Designing a minibinder against a Knr4/Smi1-like domain

How can a small helical protein grip a surface that mixes oily rings with charged groups? This site, on a Knr4/Smi1-like domain-containing protein from Thermomonospora, sets the aromatic Phe71, Tyr72, Phe98, Tyr119 and Phe121 alongside the acidic Asp75 and Glu77 and the basic Arg68. A partner must cover the rings without stranding the charges.

Target sequence: MRQQVQRKLEAAMATLATIPDSYMFANFQPGSRDPMPDIPEGLRDLLAITDGFNAGDVAIFSYRELDRNQFYIDDSESIELMGGDRDRWLCFGLNNDFPLIIERTAGTIWWFPETWLEYSFMATRFEQLADSIDDFIDRFLLGEGYLQLIGGQDRWSDFLHEHGFITTE

Starting binder sequence: PSEEEIAKIIQAINRIILDIAREIAKNLGLEGEVKEILDQVEAAVDAGDAHLFTEKHYHWKKLVDKLLKERNQ

Modelled complex:
């Protein structure tokens, strides 16, 4: 992970540790020191800093939970929408129960943008959200992109505003 | 609350969700077509396995969506 993004993430985690009851809206697990084979390097670097977390509507799976969460994109309809090559993609998290997906080779971040649907398997569009895990963390977890991702406000967006991760106006 | 108490609350909620799912299937006339997947959802509820419940319930939703689309052809 780029040092600037890692420092930003660690600052958010450190700030959360000073807030009573912050687990109610954000919870970051300790990083893993274990080998994490068969995942993209960008994702491995994230899980070394925090091995799974929830922050507002965003959930990122721990390394050991990755395999059992692949059912979100294992249906034939999702595979076809994603271009027919299941092995190209790994579901690494959720945005309000919609899968967050990393392209294994390129490390680009993809999603089903039709979040007004009840379920992502009803989707007709599959689109790139971010250029990398670093870009996703910087813009969509810890930046103004989070407001666009959820289409509103929550306690995580309030935290981001209050602590200077997002500037108003 | 303890971890065990939270797990029992989740299991009770998941049983309610299963009961609603079976009623939906009945009202849609799909009981036969979805019996196997709803039996798997029930097994996950009975085991107290919240993650397996989430997976099987998701597959049930997918199956219903597919069956209703086929009905409208």
């Amino acid at each position: 992970m780029r040092q600037q993004v890692q420092r930003k993430l660690e600052a958010a985690m450190a700030t959360l540790a000073t807030i009573p009851d912050s687990y109610m809206f954000a919870n970051f697990q300790p990083g893993s020191r274990d080998p994490m084979p068969d995942i993209p390097e960008g994702l491995r670097d994230l899980l070394a800093i925090t091995d799974g977390f929830n922050a507002g509507d965003v959930a990122i799976f721990s390394y050991r939970e990755l395999d059992r969460n692949q059912f979100y994109i294992d249906d034939s309809e999702s595979i076809e929408l994603m271009g027919g090559d299941r092995d190209r993609w790994l579901c690494f998290g959720l945005n309000n129960d919609f899968p967050l997906i990393i392209e294994r080779t390129a490390g680009t971040i993809w999603w089903f943008p039709e979040t007004w649907l009840e379920y992502s398997f009803m989707a007709t569009r599959f689109e790139q959200l971010a250029d990398s895990i670093d870009d996703f963390i910087d813009r969509f977890l810890l930046g103004e992109g989070y407001l666009q991702l959820i289409g509103g406000q929550d306690r995580w967006s309030d935290f981001l505003h209050e602590h200077g991760f997002i500037t108003t106006e | 609350p303890s971890e065990e108490e939270i797990a029992k609350i989740i299991q009770a909620i998941n049983r309610i969700i299963l009961d609603i799912a079976r009623e939906i299937a009945k009202n849609l006339g799909l009981e036969g077509e979805v019996k196997e997947i709803l039996d798997q959802v029930e097994a996950a509820v009975d085991a107290g396995d919240a993650h397996l419940f989430t997976e099987k319930h998701y597959h049930w939703k997918k199956l219903v969506d597919k069956l209703l689309k086929e009905r409208n052809q």

All structures and outcomes here come from computation, not from experiment. The 73-residue binder initially meets the target through its third helix. Each trial mutates the binder and is compared with the reference, the best design so far.

1. What does H51M + E55R + K61Q do? The binder's His51 lies against the target's Arg68 and hydrogen-bonds to Asn69, Glu55 rests on Phe71, and Lys61 on Tyr119 and Phe121. The variant is predicted to bind much more weakly. No reliable complex emerges, so the loss cannot be traced to any one contact.

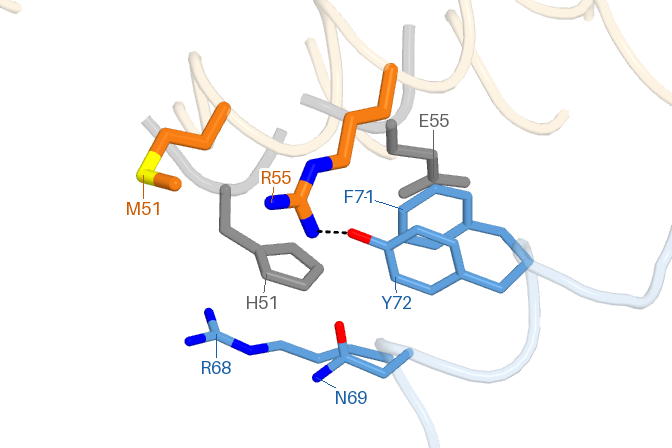
H51M and E55R near the target's Arg68, Asn69 and Phe71, with old side chains gray, new ones orange and target residues blue. The close-ups each come from a single predicted structure, whose polar contacts are dashed; a bond that most other predictions lack is treated as absent in the text.

2. How does Y58W + K62R fare? The binder's Tyr58 touches the target's Phe71, Tyr72 and Phe121 and hydrogen-bonds to Ser120. Lys62 meets Phe121, pairs with Asp75 and hydrogen-bonds to the Phe71 backbone. The modelled interaction gets stronger, making this the reference. Trp58 meets the same rings without the Ser120 bond, while Arg62 forms its salt bridge with Glu77. The broader indole may cover the rings better, though the mutations are not tested separately.

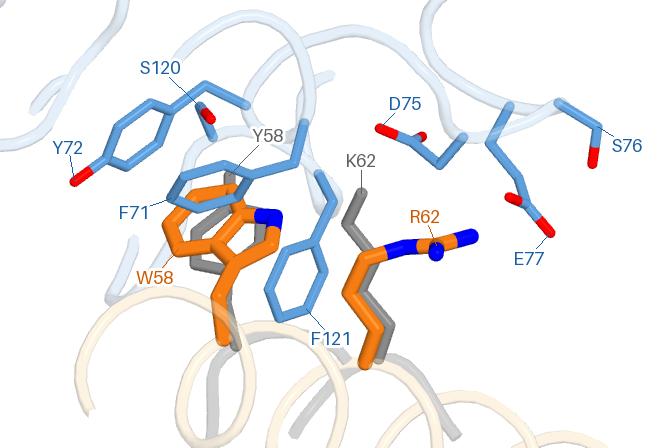
Y58W and K62R among the target's Phe71, Tyr72, Asp75, Glu77 and Phe121.

3. What about H51Y + R62T + D65Q? The binder's His51 hydrogen-bonds to the target's Arg68 and Asn69, Arg62 pairs with Glu77, and Asp65 leans on Phe121. This is a poorer predicted binder. All three new side chains still touch the target, but the hydrogen bonds at 51 and the salt bridge at 62 are gone, suggesting that these polar links matter.

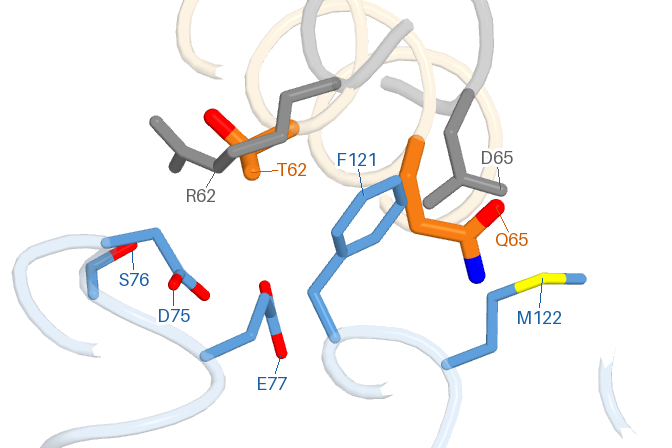
R62T and D65Q beside the target's Asp75, Glu77 and Phe121.

4. Where does E55F + H59R + R62A lead? In the binder, Glu55 rests on the target's Phe71, His59 grazes that ring, and Arg62 contacts Asp75, Glu77 and Phe121. The combination is predicted to be strongly deleterious, and the binder's placement becomes uncertain. Alanine cannot form a salt bridge, which is one plausible cause.

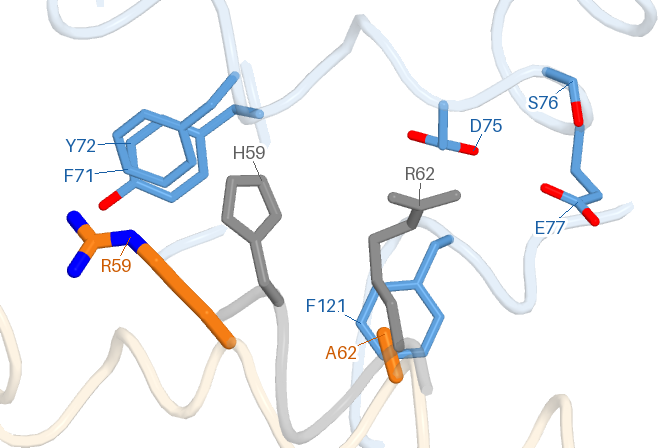
R62A and H59R overlaid on the reference pose, near the target's Phe71, Asp75, Glu77 and Phe121.

5. What follows from E55H + K61E + R62Q? The binder's Glu55 contacts the target's Phe71, Lys61 lies across Tyr119 and Phe121, and Arg62 pairs with Glu77. The modelled interaction gets far weaker, with no dependable arrangement to inspect. Removing two positive charges and adding a negative one may suit this largely acidic site badly.

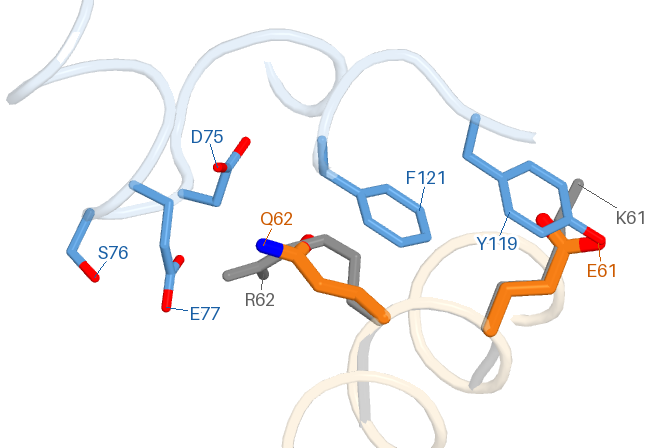
R62Q and K61E overlaid on the reference pose, by the target's Asp75, Glu77, Tyr119 and Phe121.

6. How does the interface respond to H59K + R62K + D65G? The binder's His59 skims the target's Phe71, Arg62 pairs with Glu77, and Asp65 sits against Phe121. The variant is predicted to bind more tightly and becomes the reference. Lys62 pairs with the target's Asp75 and hydrogen-bonds to Ser78, Lys59 makes no lasting contact, and Gly65 only brushes the loop from Ser120 to Met122. The binder shifts: its Lys61 stops packing against Phe121, but Ile24 and Leu28 on its first helix reach Tyr119, and Trp58 hydrogen-bonds to the Tyr72 backbone. Removing the side chain at 65 may make room for this fit.

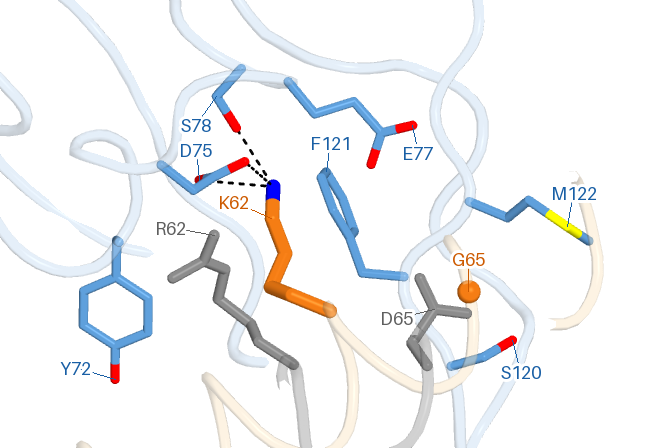
R62K and D65G with the target's Asp75, Glu77, Ser78, Phe121 and Met122.

7. What is the effect of E55H + K61L? The binder's Glu55 touches the target's Phe71, while Lys61 lies along Tyr119 and Ser120 and shares a backbone hydrogen bond with Phe121. A much poorer predicted binder results. Without a trustworthy model of the complex, either the histidine or the branched leucine could be responsible.

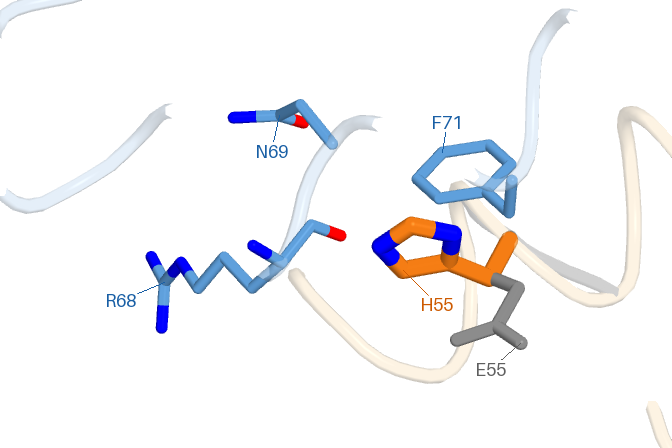
E55H overlaid on the reference pose, near the target's Arg68, Asn69 and Phe71.

8. What happens with E55W + W60F? The binder's Glu55 rests on the target's Phe71, and Trp60 on Tyr119. The pair is predicted to be neutral, so the reference stays. Trp55 still covers Phe71, Phe60 hardly reaches Tyr119, and the binder's His51 loses its bond to Asn69. An acid at 55 therefore seems dispensable, at least in this combination.

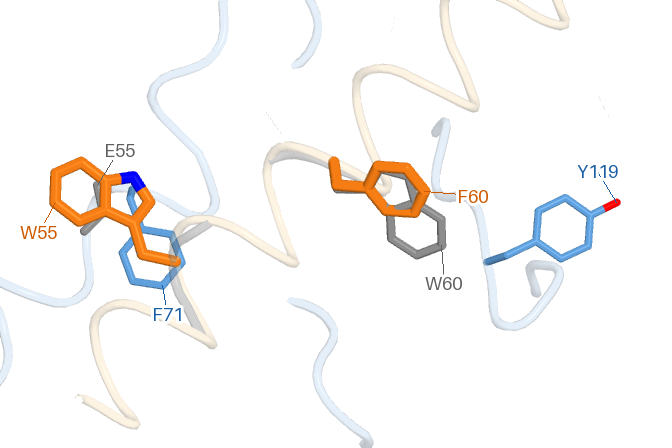
E55W and W60F with the target's Phe71 and Tyr119.

9. What does L28Q + E55K + L68D bring? The binder's Leu28 contacts the target's Tyr119, Glu55 contacts Phe71, and Leu68 brushes Tyr119, Ser120 and Met122. The design is predicted to bind far more weakly. Lys55 stays on Phe71, but Gln28 and Asp68 hold no steady contact, and the binder's His51 and Lys61 lose Asn69 and Ser120, respectively. Polar replacements for the leucines probably strip hydrophobic cover from Tyr119 and may also destabilize the binder.

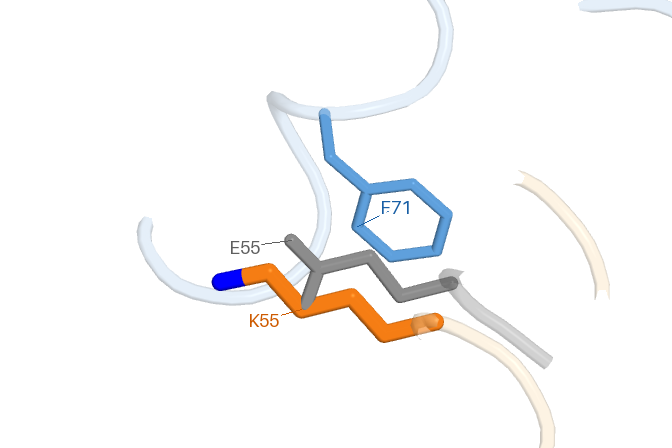
E55K beside the target's Phe71.

10. How does E55R + K62I turn out? The binder's Glu55 lies on the target's Phe71, and Lys62 touches Phe121 while bonding to Asp75 and Ser78. The modelled interaction gets much weaker, and no convincing binding mode is found. Isoleucine can make neither polar link, and arginine at 55 might be repelled by the target's Arg68.

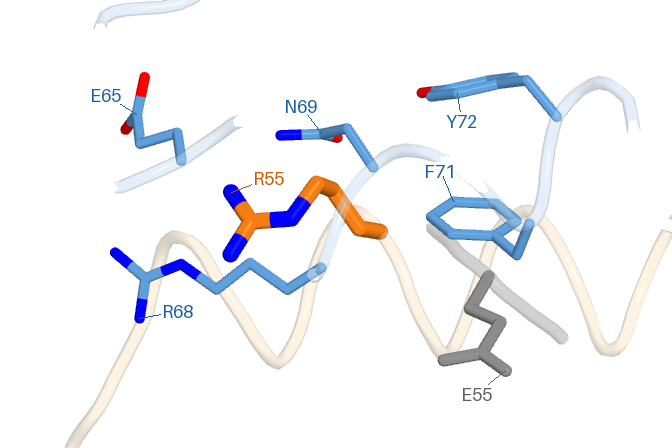
E55R near the target's Glu65, Arg68, Asn69 and Phe71.

11. What comes of T54W + K66N? Both binder residues sit at the margin, Thr54 grazing the target's Phe71 and Tyr72, and Lys66 grazing Glu77. The pair is predicted to be deleterious. Trp54 only skims Phe71, yet Asn66 hydrogen-bonds to Glu77 and the binder's Leu68 gains contact with Met122. These contacts do not explain the decline.

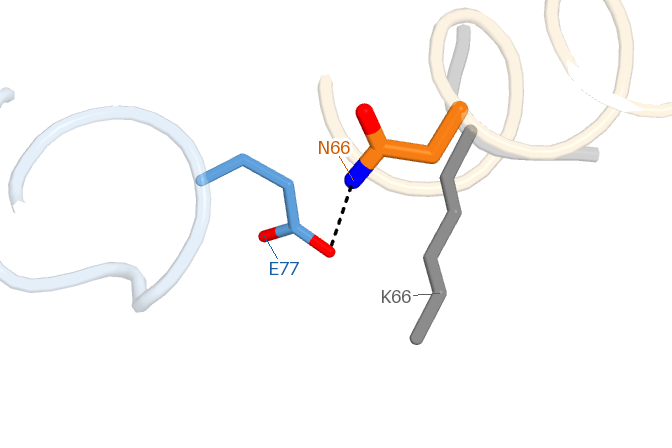
K66N next to the target's Glu77.

12. What does H51N + W58Y + G65D change? The binder's His51 hydrogen-bonds to the target's Asn69 and the Arg68 backbone, Trp58 spans Phe71, Tyr72, Phe98, Pro99 and Phe121, and Gly65 lies close to Phe121. This is a far poorer predicted binder. Asn51 loses the hydrogen bonds, and Tyr58 misses Phe98 and Pro99. Asp65 presses on Phe121 and Met122, while the binder's Ile24, Leu28 and Trp60 all leave Tyr119. The smaller ring and the restored side chain at 65 may together undo the closer fit.

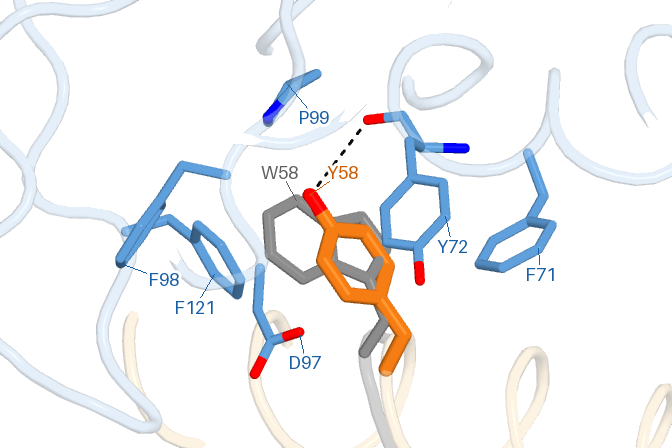
W58Y among the target's Phe71, Tyr72, Phe98, Pro99 and Phe121.

13. Where does A25G + W60F + K61M take the design? The binder's Ala25 has no regular target contact, Trp60 touches the target's Tyr119, and Lys61 runs along Tyr119 and Ser120 with a backbone bond to Phe121. The set is predicted to be beneficial and becomes the reference. Neither Gly25 nor Phe60 stays in touch with the target, whereas Met61 packs against both Tyr119 and Phe121. A flexible, uncharged chain plausibly suits those rings, although its contribution is not isolated.

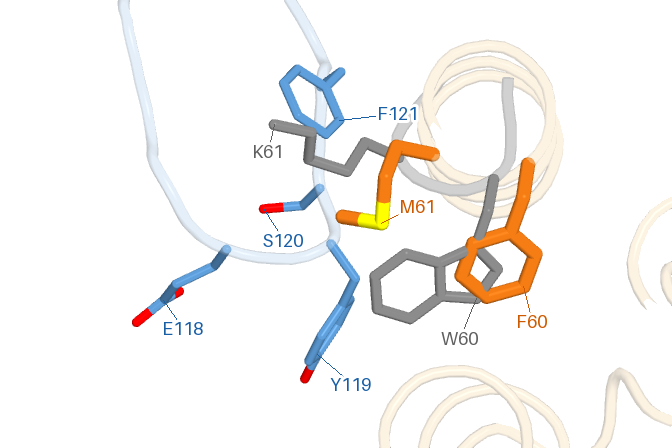
K61M and W60F by the target's Tyr119, Ser120 and Phe121.

14. What results from E55Q + K62Q? The binder's Glu55 touches the target's Phe71, and Lys62 lies on Phe121 and pairs with Asp75. The variant is predicted to bind more weakly. Both glutamines keep the packing, but the salt bridge disappears and the binder shifts. Its Trp58 gains Tyr119 while losing Phe98 and the Tyr72 backbone bond, and Ile24 leaves Tyr119. The charge at 62 may help hold the helix in position.

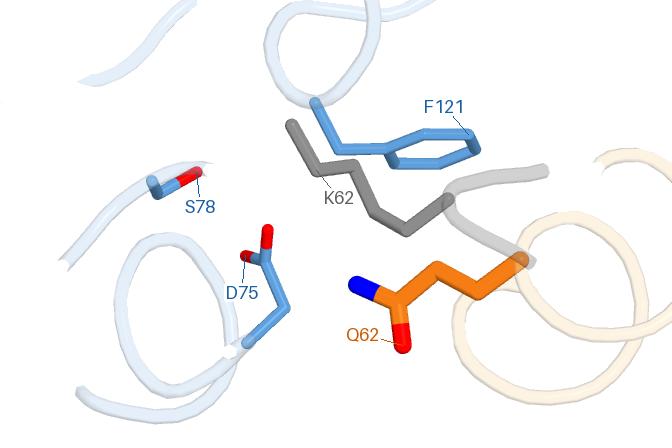
K62Q with the target's Asp75, Ser78 and Phe121.

15. How does I20V + T54I compare? The binder's Ile20 has no persistent target contact, and Thr54 just brushes the target's Phe71 and Tyr72. Predicted binding is essentially unchanged, and the reference stands. Val20 remains out of contact and Ile54 grazes the same rings, so its greasier side chain probably buries little extra surface.

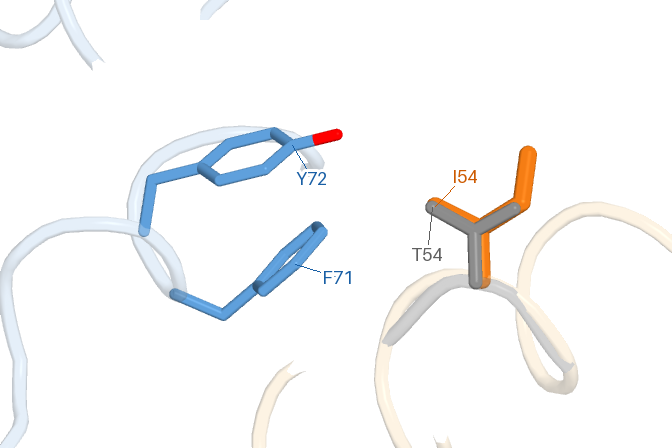
T54I near the target's Phe71 and Tyr72.

16. What about P1L + I16E + T54I? The binder's Pro1 and Ile16 lie outside the interface, with Thr54 at its edge by the target's Phe71 and Tyr72. These mutations are predicted to be neutral and are not kept. The new residues are just as peripheral, and a fresh hydrogen bond from the binder's Lys69 to the target's Ala123 backbone brings no evident gain.

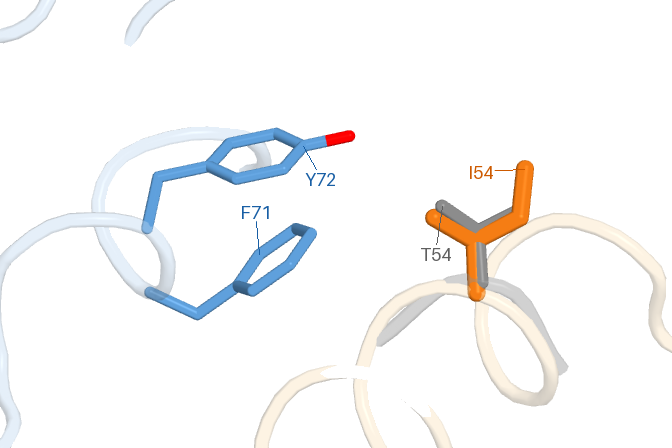
T54I alongside the target's Phe71 and Tyr72.

17. What does E55Q + W58F + M61W do? The binder's Glu55 meets the target's Phe71, Trp58 reaches through the aromatic cluster to Phe98 and Pro99, and Met61 bridges Tyr119 and Phe121. The modelled interaction gets far weaker. Gln55 keeps Phe71, but Phe58 loses Phe98, Pro99 and the Tyr72 backbone bond. Trp61 trades Tyr119 for Glu118, and the binder's Ile24 also leaves Tyr119. Phenylalanine seems too small for its place, and tryptophan may be too bulky at 61.

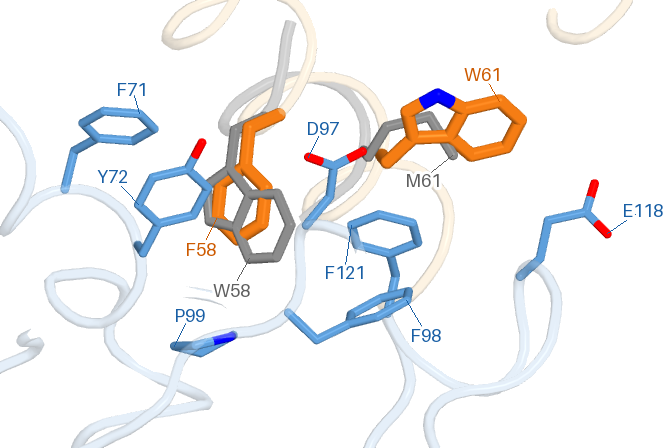
W58F and M61W amid the target's Phe71, Tyr72, Phe98, Pro99, Glu118 and Phe121.

18. How does H51N + W58Y fare? The binder's His51 touches the target's Arg68 and hydrogen-bonds to Asn69, while Trp58 covers the aromatic cluster and bonds to the Tyr72 backbone. The design is predicted to bind much more weakly. Asn51 scarcely reaches Arg68, and Tyr58 keeps only its packing with Phe71 and Tyr72. Both replacements appear too short, and the pair is costly even with Gly65 in place.

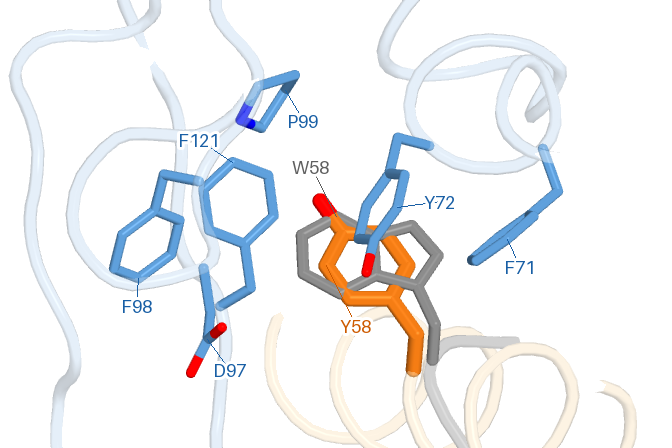
W58Y with the target's Phe71, Tyr72, Phe98, Pro99 and Phe121.

The best design overall comes from trial 13 and differs from the start by A25G + Y58W + H59K + W60F + K61M + D65G. It is a far better predicted binder, with a confidently modelled interface.

Final binder sequence: PSEEEIAKIIQAINRIILDIAREIGKNLGLEGEVKEILDQVEAAVDAGDAHLFTEKHWKFMKLVGKLLKERNQ

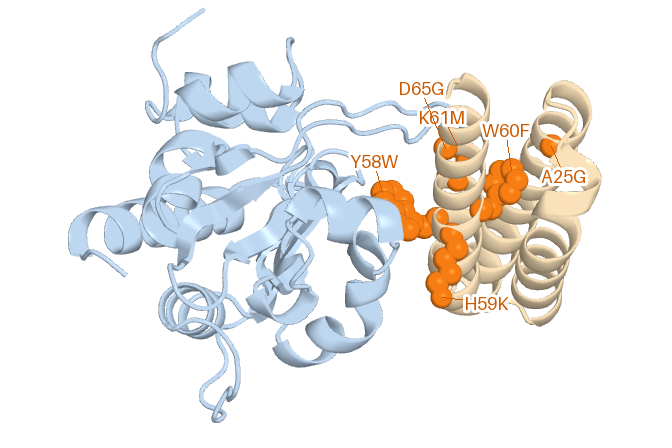
The whole final complex, with the target pale blue, the binder pale orange and side chains that differ from the start as orange spheres.

For this target, the predictions favor a hydrophobic center with polar anchors on either side. At the center, binder position 58 suits tryptophan, which spans the target's Phe71, Tyr72, Phe98, Pro99 and Phe121 and hydrogen-bonds to the Tyr72 backbone. The binder's Met61, Ile24 and Leu28 cover the target's Tyr119, and glycine at 65 may allow that close approach. The anchors are histidine at 51, bonding to the target's Asn69, and lysine or arginine at 62, pairing with Asp75 or Glu77. The binder's Glu55 and Lys66 round out the interface against Phe71 and Glu77.

The predictions argue against smaller rings at 58, replacing His51, an uncharged residue at 62, a positive charge at 55 and polar substitutes for the binder's Leu28 and Leu68. Hydrophobicity alone may not suffice at 61, since the leucine and tryptophan variants are much poorer predicted binders. Every mutation is tested alongside others, so these preferences remain inferences.